# Side-chain changes in a minibinder against a bacterial GatB/YqeY domain-containing protein

Target sequence: MSNINEKIKADLKEAMKSGDTEKRDVLRMVDSMIKNVEIEKGKRETGLSDEEIMEVMMRAVKQRKDSASQFIAGGRPELAEKEQREIDIIAAYLPEQLSKEEITKVVREVIAELGAVSKNDMGKVMGQIMGKLKGKADGNIVKELVASEFEKVK

Starting binder sequence: SLEELIRQHNEAVRRYNIAKRAAAIVDKKYVDFEANGGEDRALTSLYAYLIYFLANLIRALLIRIHHLENAIARARQ

Backbone model:
Amino acid sequence: MSNINEKIKADLKEAMKSGDTEKRDVLRMVDSMIKNVEIEKGKRETGLSDEEIMEVMMRAVKQRKDSASQFIAGGRPELAEKEQREIDIIAAYLPEQLSKEEITKVVREVIAELGAVSKNDMGKVMGQIMGKLKGKADGNIVKELVASEFEKVK
Amino acid sequence: SLEELIRQHNEAVRRYNIAKRAAAIVDKKYVDFEANGGEDRALTSLYAYLIYFLANLIRALLIRIHHLENAIARARQ
Repeated sequence: MSNINEKIKADLKEAMKSGDTEKRDVLRMVDSMIKNVEIEKGKRETGLSDEEIMEVMMRAVKQRKDSASQFIAGGRPELAEKEQREIDIIAAYLPEQLSKEEITKVVREVIAELGAVSKNDMGKVMGQIMGKLKGKADGNIVKELVASEFEKVK
Repeated sequence: SLEELIRQHNEAVRRYNIAKRAAAIVDKKYVDFEANGGEDRALTSLYAYLIYFLANLIRALLIRIHHLENAIARARQ
């Protein structure tokens, strides 16, 4: 059983009792996403692992980041702020996310350790970096930073 | 045209309001279902799907509504 899933269920119950409607709505959506994945994977009896729960929650964050970008592009940053508050609620259940500066430091260390010199080494570098940062960094951000470091070589 | 943008906006608002009401109904039914034990796995699956689907539809409609409002404002200038 997932410790994250148990915490989410307990906090949803508490948000329902306390009348915290914003937190309740976010956690109900996340709970529903978890149940849908359990059904897809045939894991209703065993439940999802913490890693699978984190994947679901990162998907929920991604959806909200996309919506926030749309609201900013449309000149409605106050609606993007609502999306950000929901992201913050979800992020409280995830490992602390590293800043771009922290991720860049790890990227540079791995590139130096492996002697990686070009994008032909991308798979090797990404595999090692994501193993170090699992759950603490968005893989797309990491890939972007690795590509940027490869552009700086030579 | 401005007239077509307004028509599209009114339709998006109508669909948004319908989806919001549907989501409230589903939410109450799910709360009642869980209060009564929540043991029917088929109903659990249905509620989980509907909550997810309606929440995403509402978000998409809200984004569309605001893009249409911006387009209407630009067409009136």

All structures and binding effects here were computed, and would need experiments to confirm them.

## Trial 1: T44D

Compared with the starting design, the binder carrying T44D showed a large gain in predicted affinity. T44, on the binder's second helix, had rested against target K35. The aspartate formed salt bridges with both K35 and R44 of the target, and giving this basic pair a negative partner probably drove the gain. Elsewhere, binder S45, Y52 and H67 picked up contacts with target I39, N36 and A73, respectively, while binder V31 left target M16. This variant became the working design.

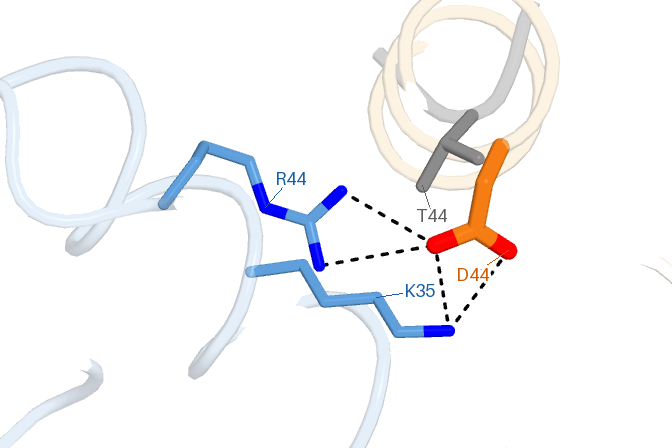
T44D with target K35 and R44, showing the old side chain in gray, the new one in orange and target residues in blue. In every panel, a dashed line is a polar contact in that particular model; only those that persist from model to model count as bonds in the text.

## Trial 2: R59L

R59L, when placed in the working design, shifted predicted binding unfavorably. Binder R59, on helix 2, had lain against target S67 and formed salt bridges with E83 and E86, despite the target's own R64 nearby. Leucine kept the S67 contact and reached target F71, but could not pair with either glutamate. Binder N70 also lost its hydrogen bond to the backbone of target A73. The salt bridges were apparently worth more than extra packing and relief from a like charge, so the arginine stayed.

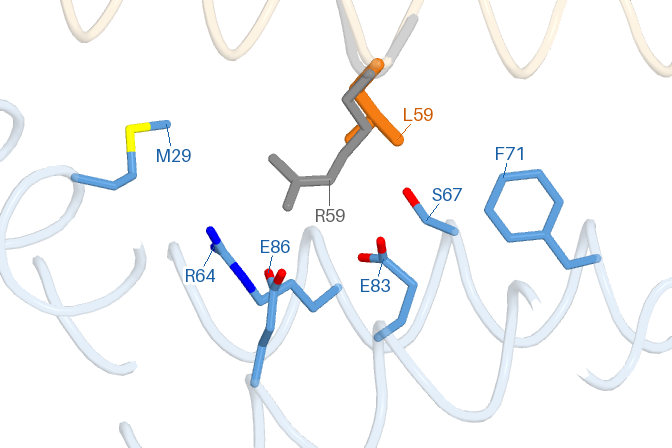
R59L among target R64, S67, F71, E83 and E86.

## Trial 3: R59S

The R59S variant's computed affinity was lower than that of the working design. Serine only grazed target S67, and the salt bridges to target E83 and E86 were again lost, along with binder N70's hydrogen bond. Since both a hydrophobic and a small polar replacement fell short, the site likely favored a long, positive side chain. The change was dropped.

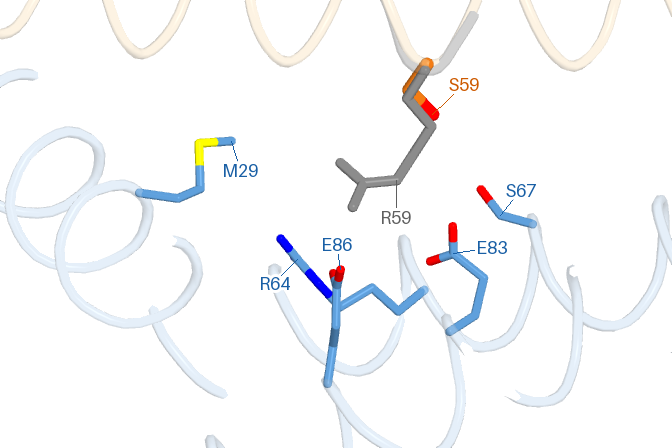
R59S with target R64, S67, E83 and E86.

## Trial 4: N70L

N70L was predicted to make the binder more potent than the working design. Toward the end of helix 2, N70 had hydrogen-bonded to the backbone of target A73. Leucine instead settled against G74 in the adjoining target loop. Glycine leaves its backbone accessible, and covering it may have paid better than a hydrogen bond for which water could compete. N70L joined T44D in the working design.

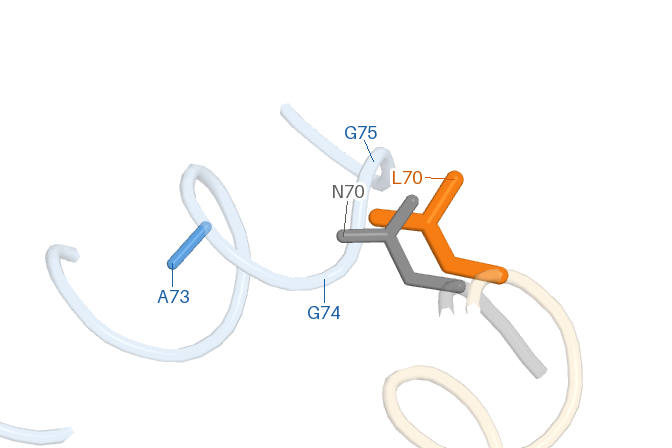
N70L beside target A73, G74 and G75.

## Trial 5: A48Q

A48Q came out as probably far looser than the working design in the predictions. Binder A48, on helix 2, had touched target K35 and made a backbone hydrogen bond with N36. Glutamine kept both and added hydrogen bonds to target S32. However, binder D44 lost its packing and salt bridge with target K35, and binder I51 came away from target R28. Accommodating the amide may have disturbed its neighbors, although these contacts did not fully explain so large a drop. Alanine was retained.

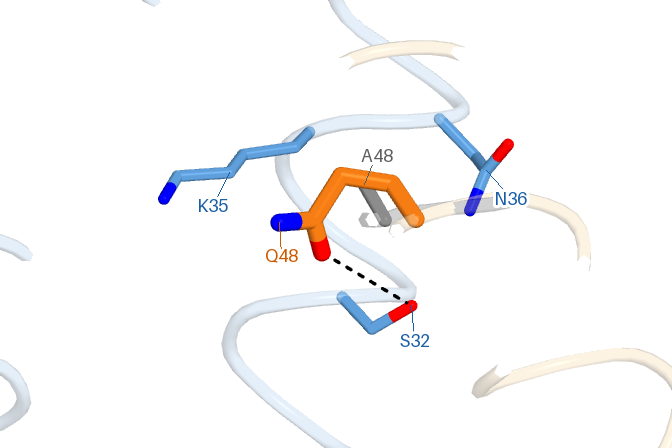
A48Q with target S32, K35 and N36.

## Trial 6: S45R

Relative to the working design, the binder carrying S45R showed a loss of modelled affinity. S45, on helix 2, had contacted target I39 and hydrogen-bonded to target R44. Arginine preserved only the I39 contact, and the hydrogen bonds from binder Y30 to target K35 and from binder A48 to target N36 also disappeared. A bulky cation was probably a poor match for this basic patch, and it was not kept.

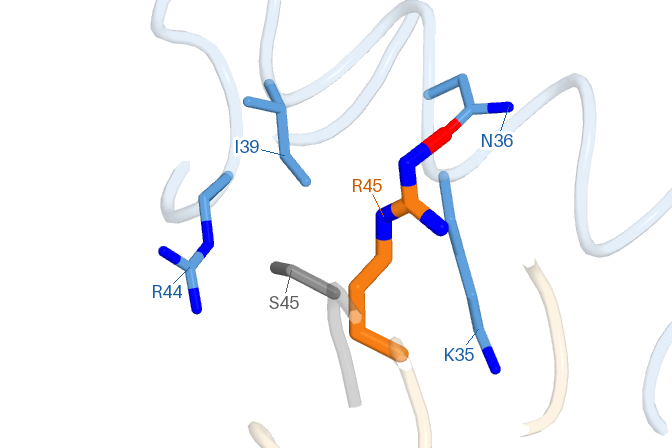
S45R near target K35, N36, I39 and R44.

## Trial 7: R41E

Placing R41E in the working design left predicted binding about where it was. Binder R41, early in helix 2, had sat near the like charge of target R44. Glutamate lay against R44 but was close to the negative E45 in the same target loop. One repulsion seemed to have been traded for another, and the working design kept R41.

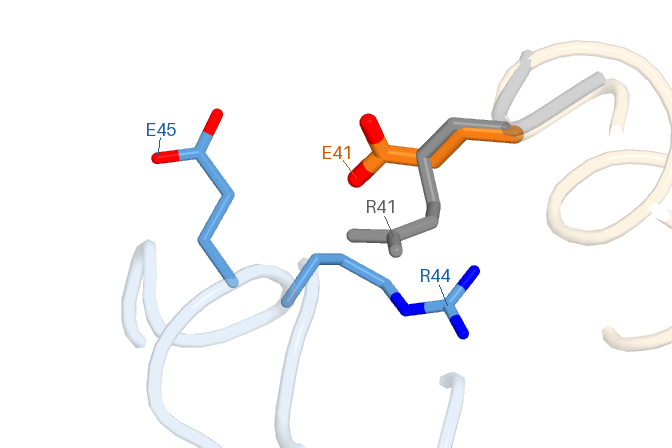
R41E opposite target R44 and E45.

## Trial 8: Y52E

The Y52E variant's affinity appeared higher than the working design's in the calculations. Y52, midway along helix 2, had leaned on target M29, M33 and N36. Glutamate still touched both methionines, while forming a hydrogen bond to N36 and a salt bridge with the target's R59 (distinct from binder R59). Binder Y49 also gained a backbone hydrogen bond to target N36. Plausibly, glutamate's methylene groups preserved enough packing while its carboxylate satisfied the polar neighbors. Y52E was carried forward with T44D/N70L.

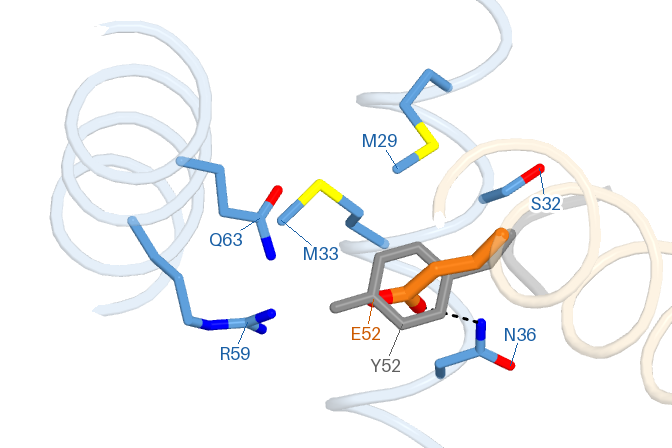
Y52E among target M29, M33, N36 and R59.

## Trial 9: N56L

N56L was expected to leave the binder about as potent as the working design. N56, on helix 2, had only brushed target M29 and Q63. Leucine made fuller contact with M29, a reasonable hydrophobic pairing, but apparently too small an addition to matter. It was not adopted.

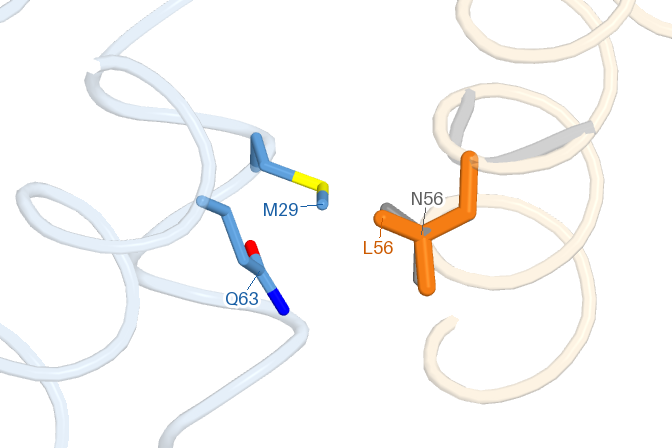
N56L with target M29 and Q63.

## Trial 10: A48Y

A48Y was computed to be practically indistinguishable from the working design. Like alanine in this background, tyrosine contacted target S32 and K35 and kept the backbone hydrogen bond to N36. Binder Y30 and D44 lost their interactions with target K35. Meanwhile, binder R41 gained a backbone hydrogen bond to target R44 and a salt bridge with E45, and binder R59 met target R64.

Those gains may have offset the losses. The result also suggested that neither bulk nor the broken K35 salt bridge alone explained A48Q, though that trial preceded Y52E. Alanine stayed.

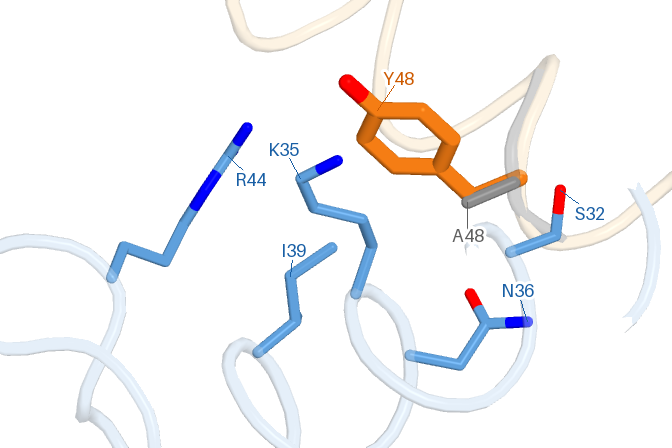
A48Y with target S32, K35, N36, I39 and R44.

## Trial 11: R41Q

Against the working design, the binder carrying R41Q showed essentially no change in predicted affinity. Neutral glutamine rested on target R44 without arginine's like charge. That this brought no benefit implied that the repulsion had cost little, and the change was set aside.

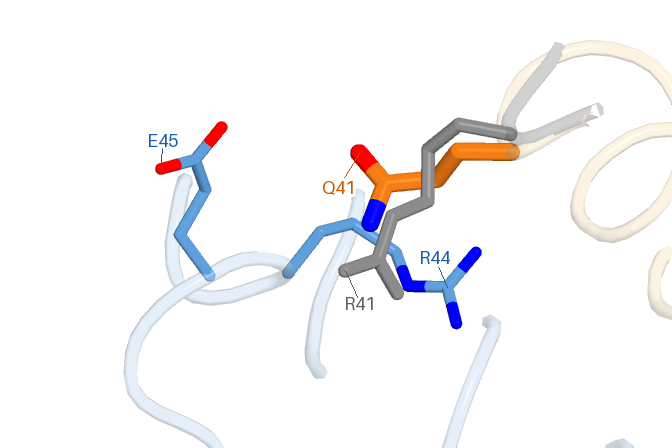
R41Q beside target R44 and E45.

## Trial 12: R41D

R41D, introduced into the working design, left modelled binding roughly unmoved. Aspartate replaced the like charge near target R44 with a complementary one, but the short side chain scarcely reached it. With positive, neutral and negative residues faring alike, binder position 41 seemed to contribute little. R41 remained.

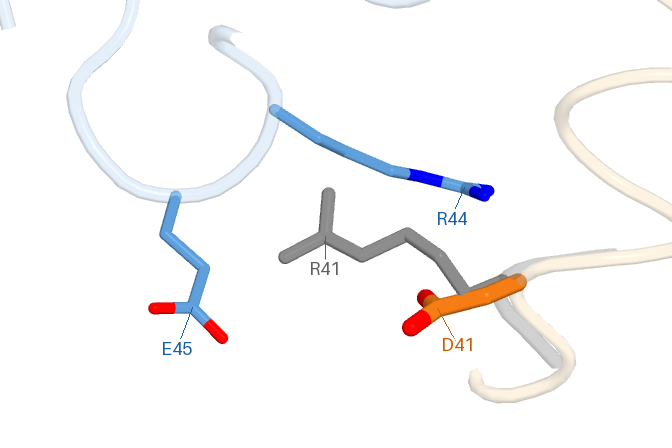
R41D with target R44 and E45.

## Trial 13: D27S

The D27S variant's predicted affinity seemed the same as that of the working design. On helix 1, D27's salt bridge with target R28 gave way to a serine hydrogen bond. Binder R41 gained a salt bridge with target E45, and binder R59 a contact with target R64. Either a neutral polar partner sufficed for R28 or these additions compensated. D27 was kept.

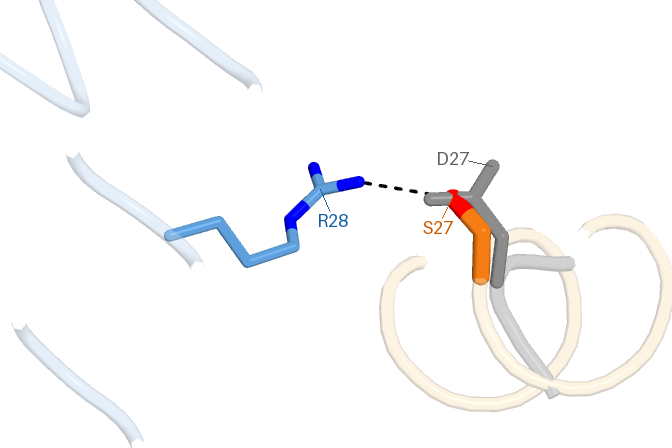
D27S next to target R28.

## Trial 14: I51W

By the predictions, I51W made the binder neither more nor less potent than the working design. I51, on helix 2, had covered target R28 and S32. The larger tryptophan also reached target M29, while binder Y30 lost its hydrogen bond to target K35. There was evidently room for an aromatic ring but no net reward, so isoleucine stayed.

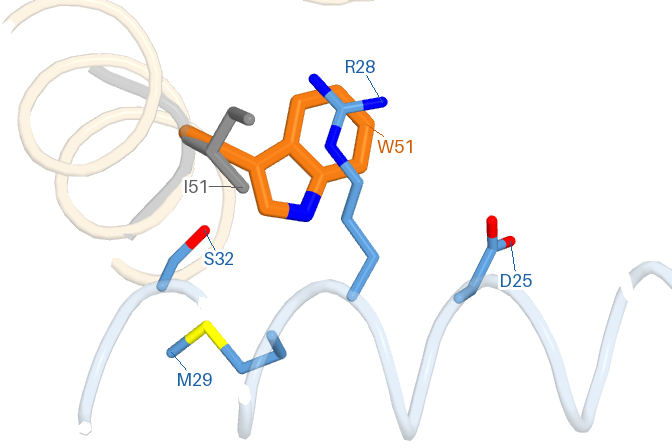
I51W with target D25, R28, M29 and S32.

## Trial 15: S45D

S45D came out as probably on a par with the working design in computed binding. Aspartate maintained the contact with target I39 and turned serine's hydrogen bond to target R44 into a salt bridge. Binder R41 also paired with target E45. Since binder D44 already engaged R44, a second acid may have had little to add. It was not carried forward.

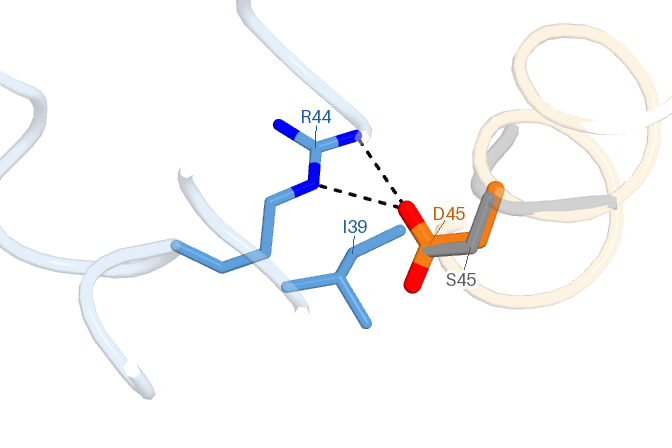
S45D beside target I39 and R44.

## Trial 16: Y30D

Compared with the working design, the binder carrying Y30D showed no real change in expected affinity. Y30, on helix 1, had lain against target R28 and hydrogen-bonded to K35. Aspartate formed a salt bridge with R28 instead, while binder E34 paired with target K35 and binder V31 touched target M16. Both basic residues still had partners, which may explain the even result. Tyrosine was retained.

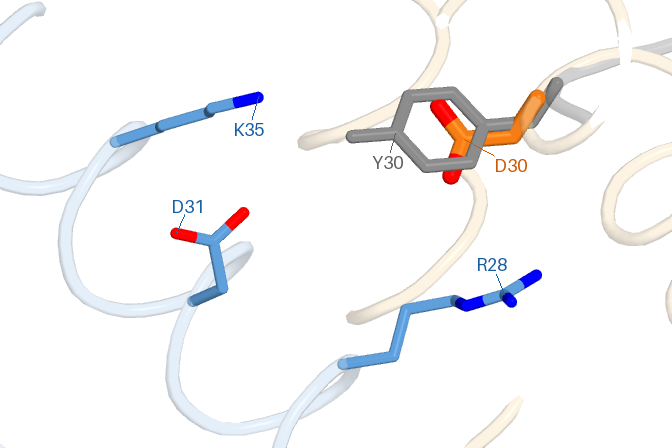
Y30D with target R28, D31 and K35.

## The final design: T44D/Y52E/N70L

The best design overall was T44D/Y52E/N70L, which was predicted to bind far better than the start and had a confidently modelled interface.

Final sequence: SLEELIRQHNEAVRRYNIAKRAAAIVDKKYVDFEANGGEDRALDSLYAYLIEFLANLIRALLIRIHHLELAIARARQ

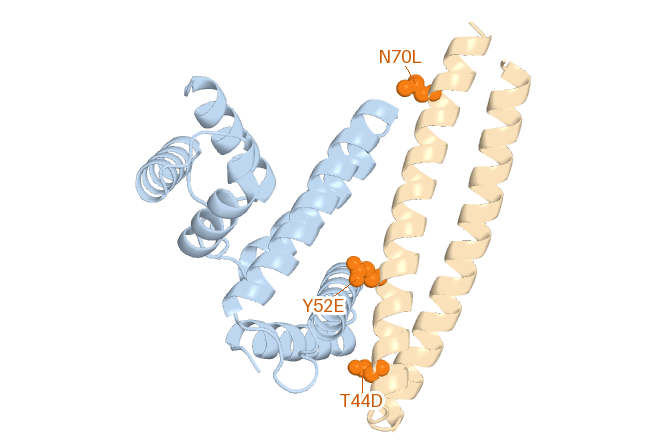
The whole final complex, with the target in pale blue, the binder in pale orange and the T44D/Y52E/N70L side chains as orange spheres.

## What this target wanted from a binder

The predictions favored an interface carried mainly by binder helix 2, with charges matched locally. That meant an acid at 44 for target K35 and R44, a glutamate at 52 reaching across the target methionines to N36 and R59, and an arginine at binder 59 for target E83 and E86. At binder 70, leucine against target G74 was preferred to asparagine. Binder L62, I63 and H66 surrounded target F71, but were never varied, so their importance went untested.

Binder positions 27, 30, 41, 51 and 56 tolerated the replacements tried without benefit. Position 45 accepted serine or aspartate, both able to engage target R44, and position 48 accepted alanine or tyrosine. The predictions argued against replacing binder R59 with leucine or serine, against arginine at 45 and, most strongly, against glutamine at 48.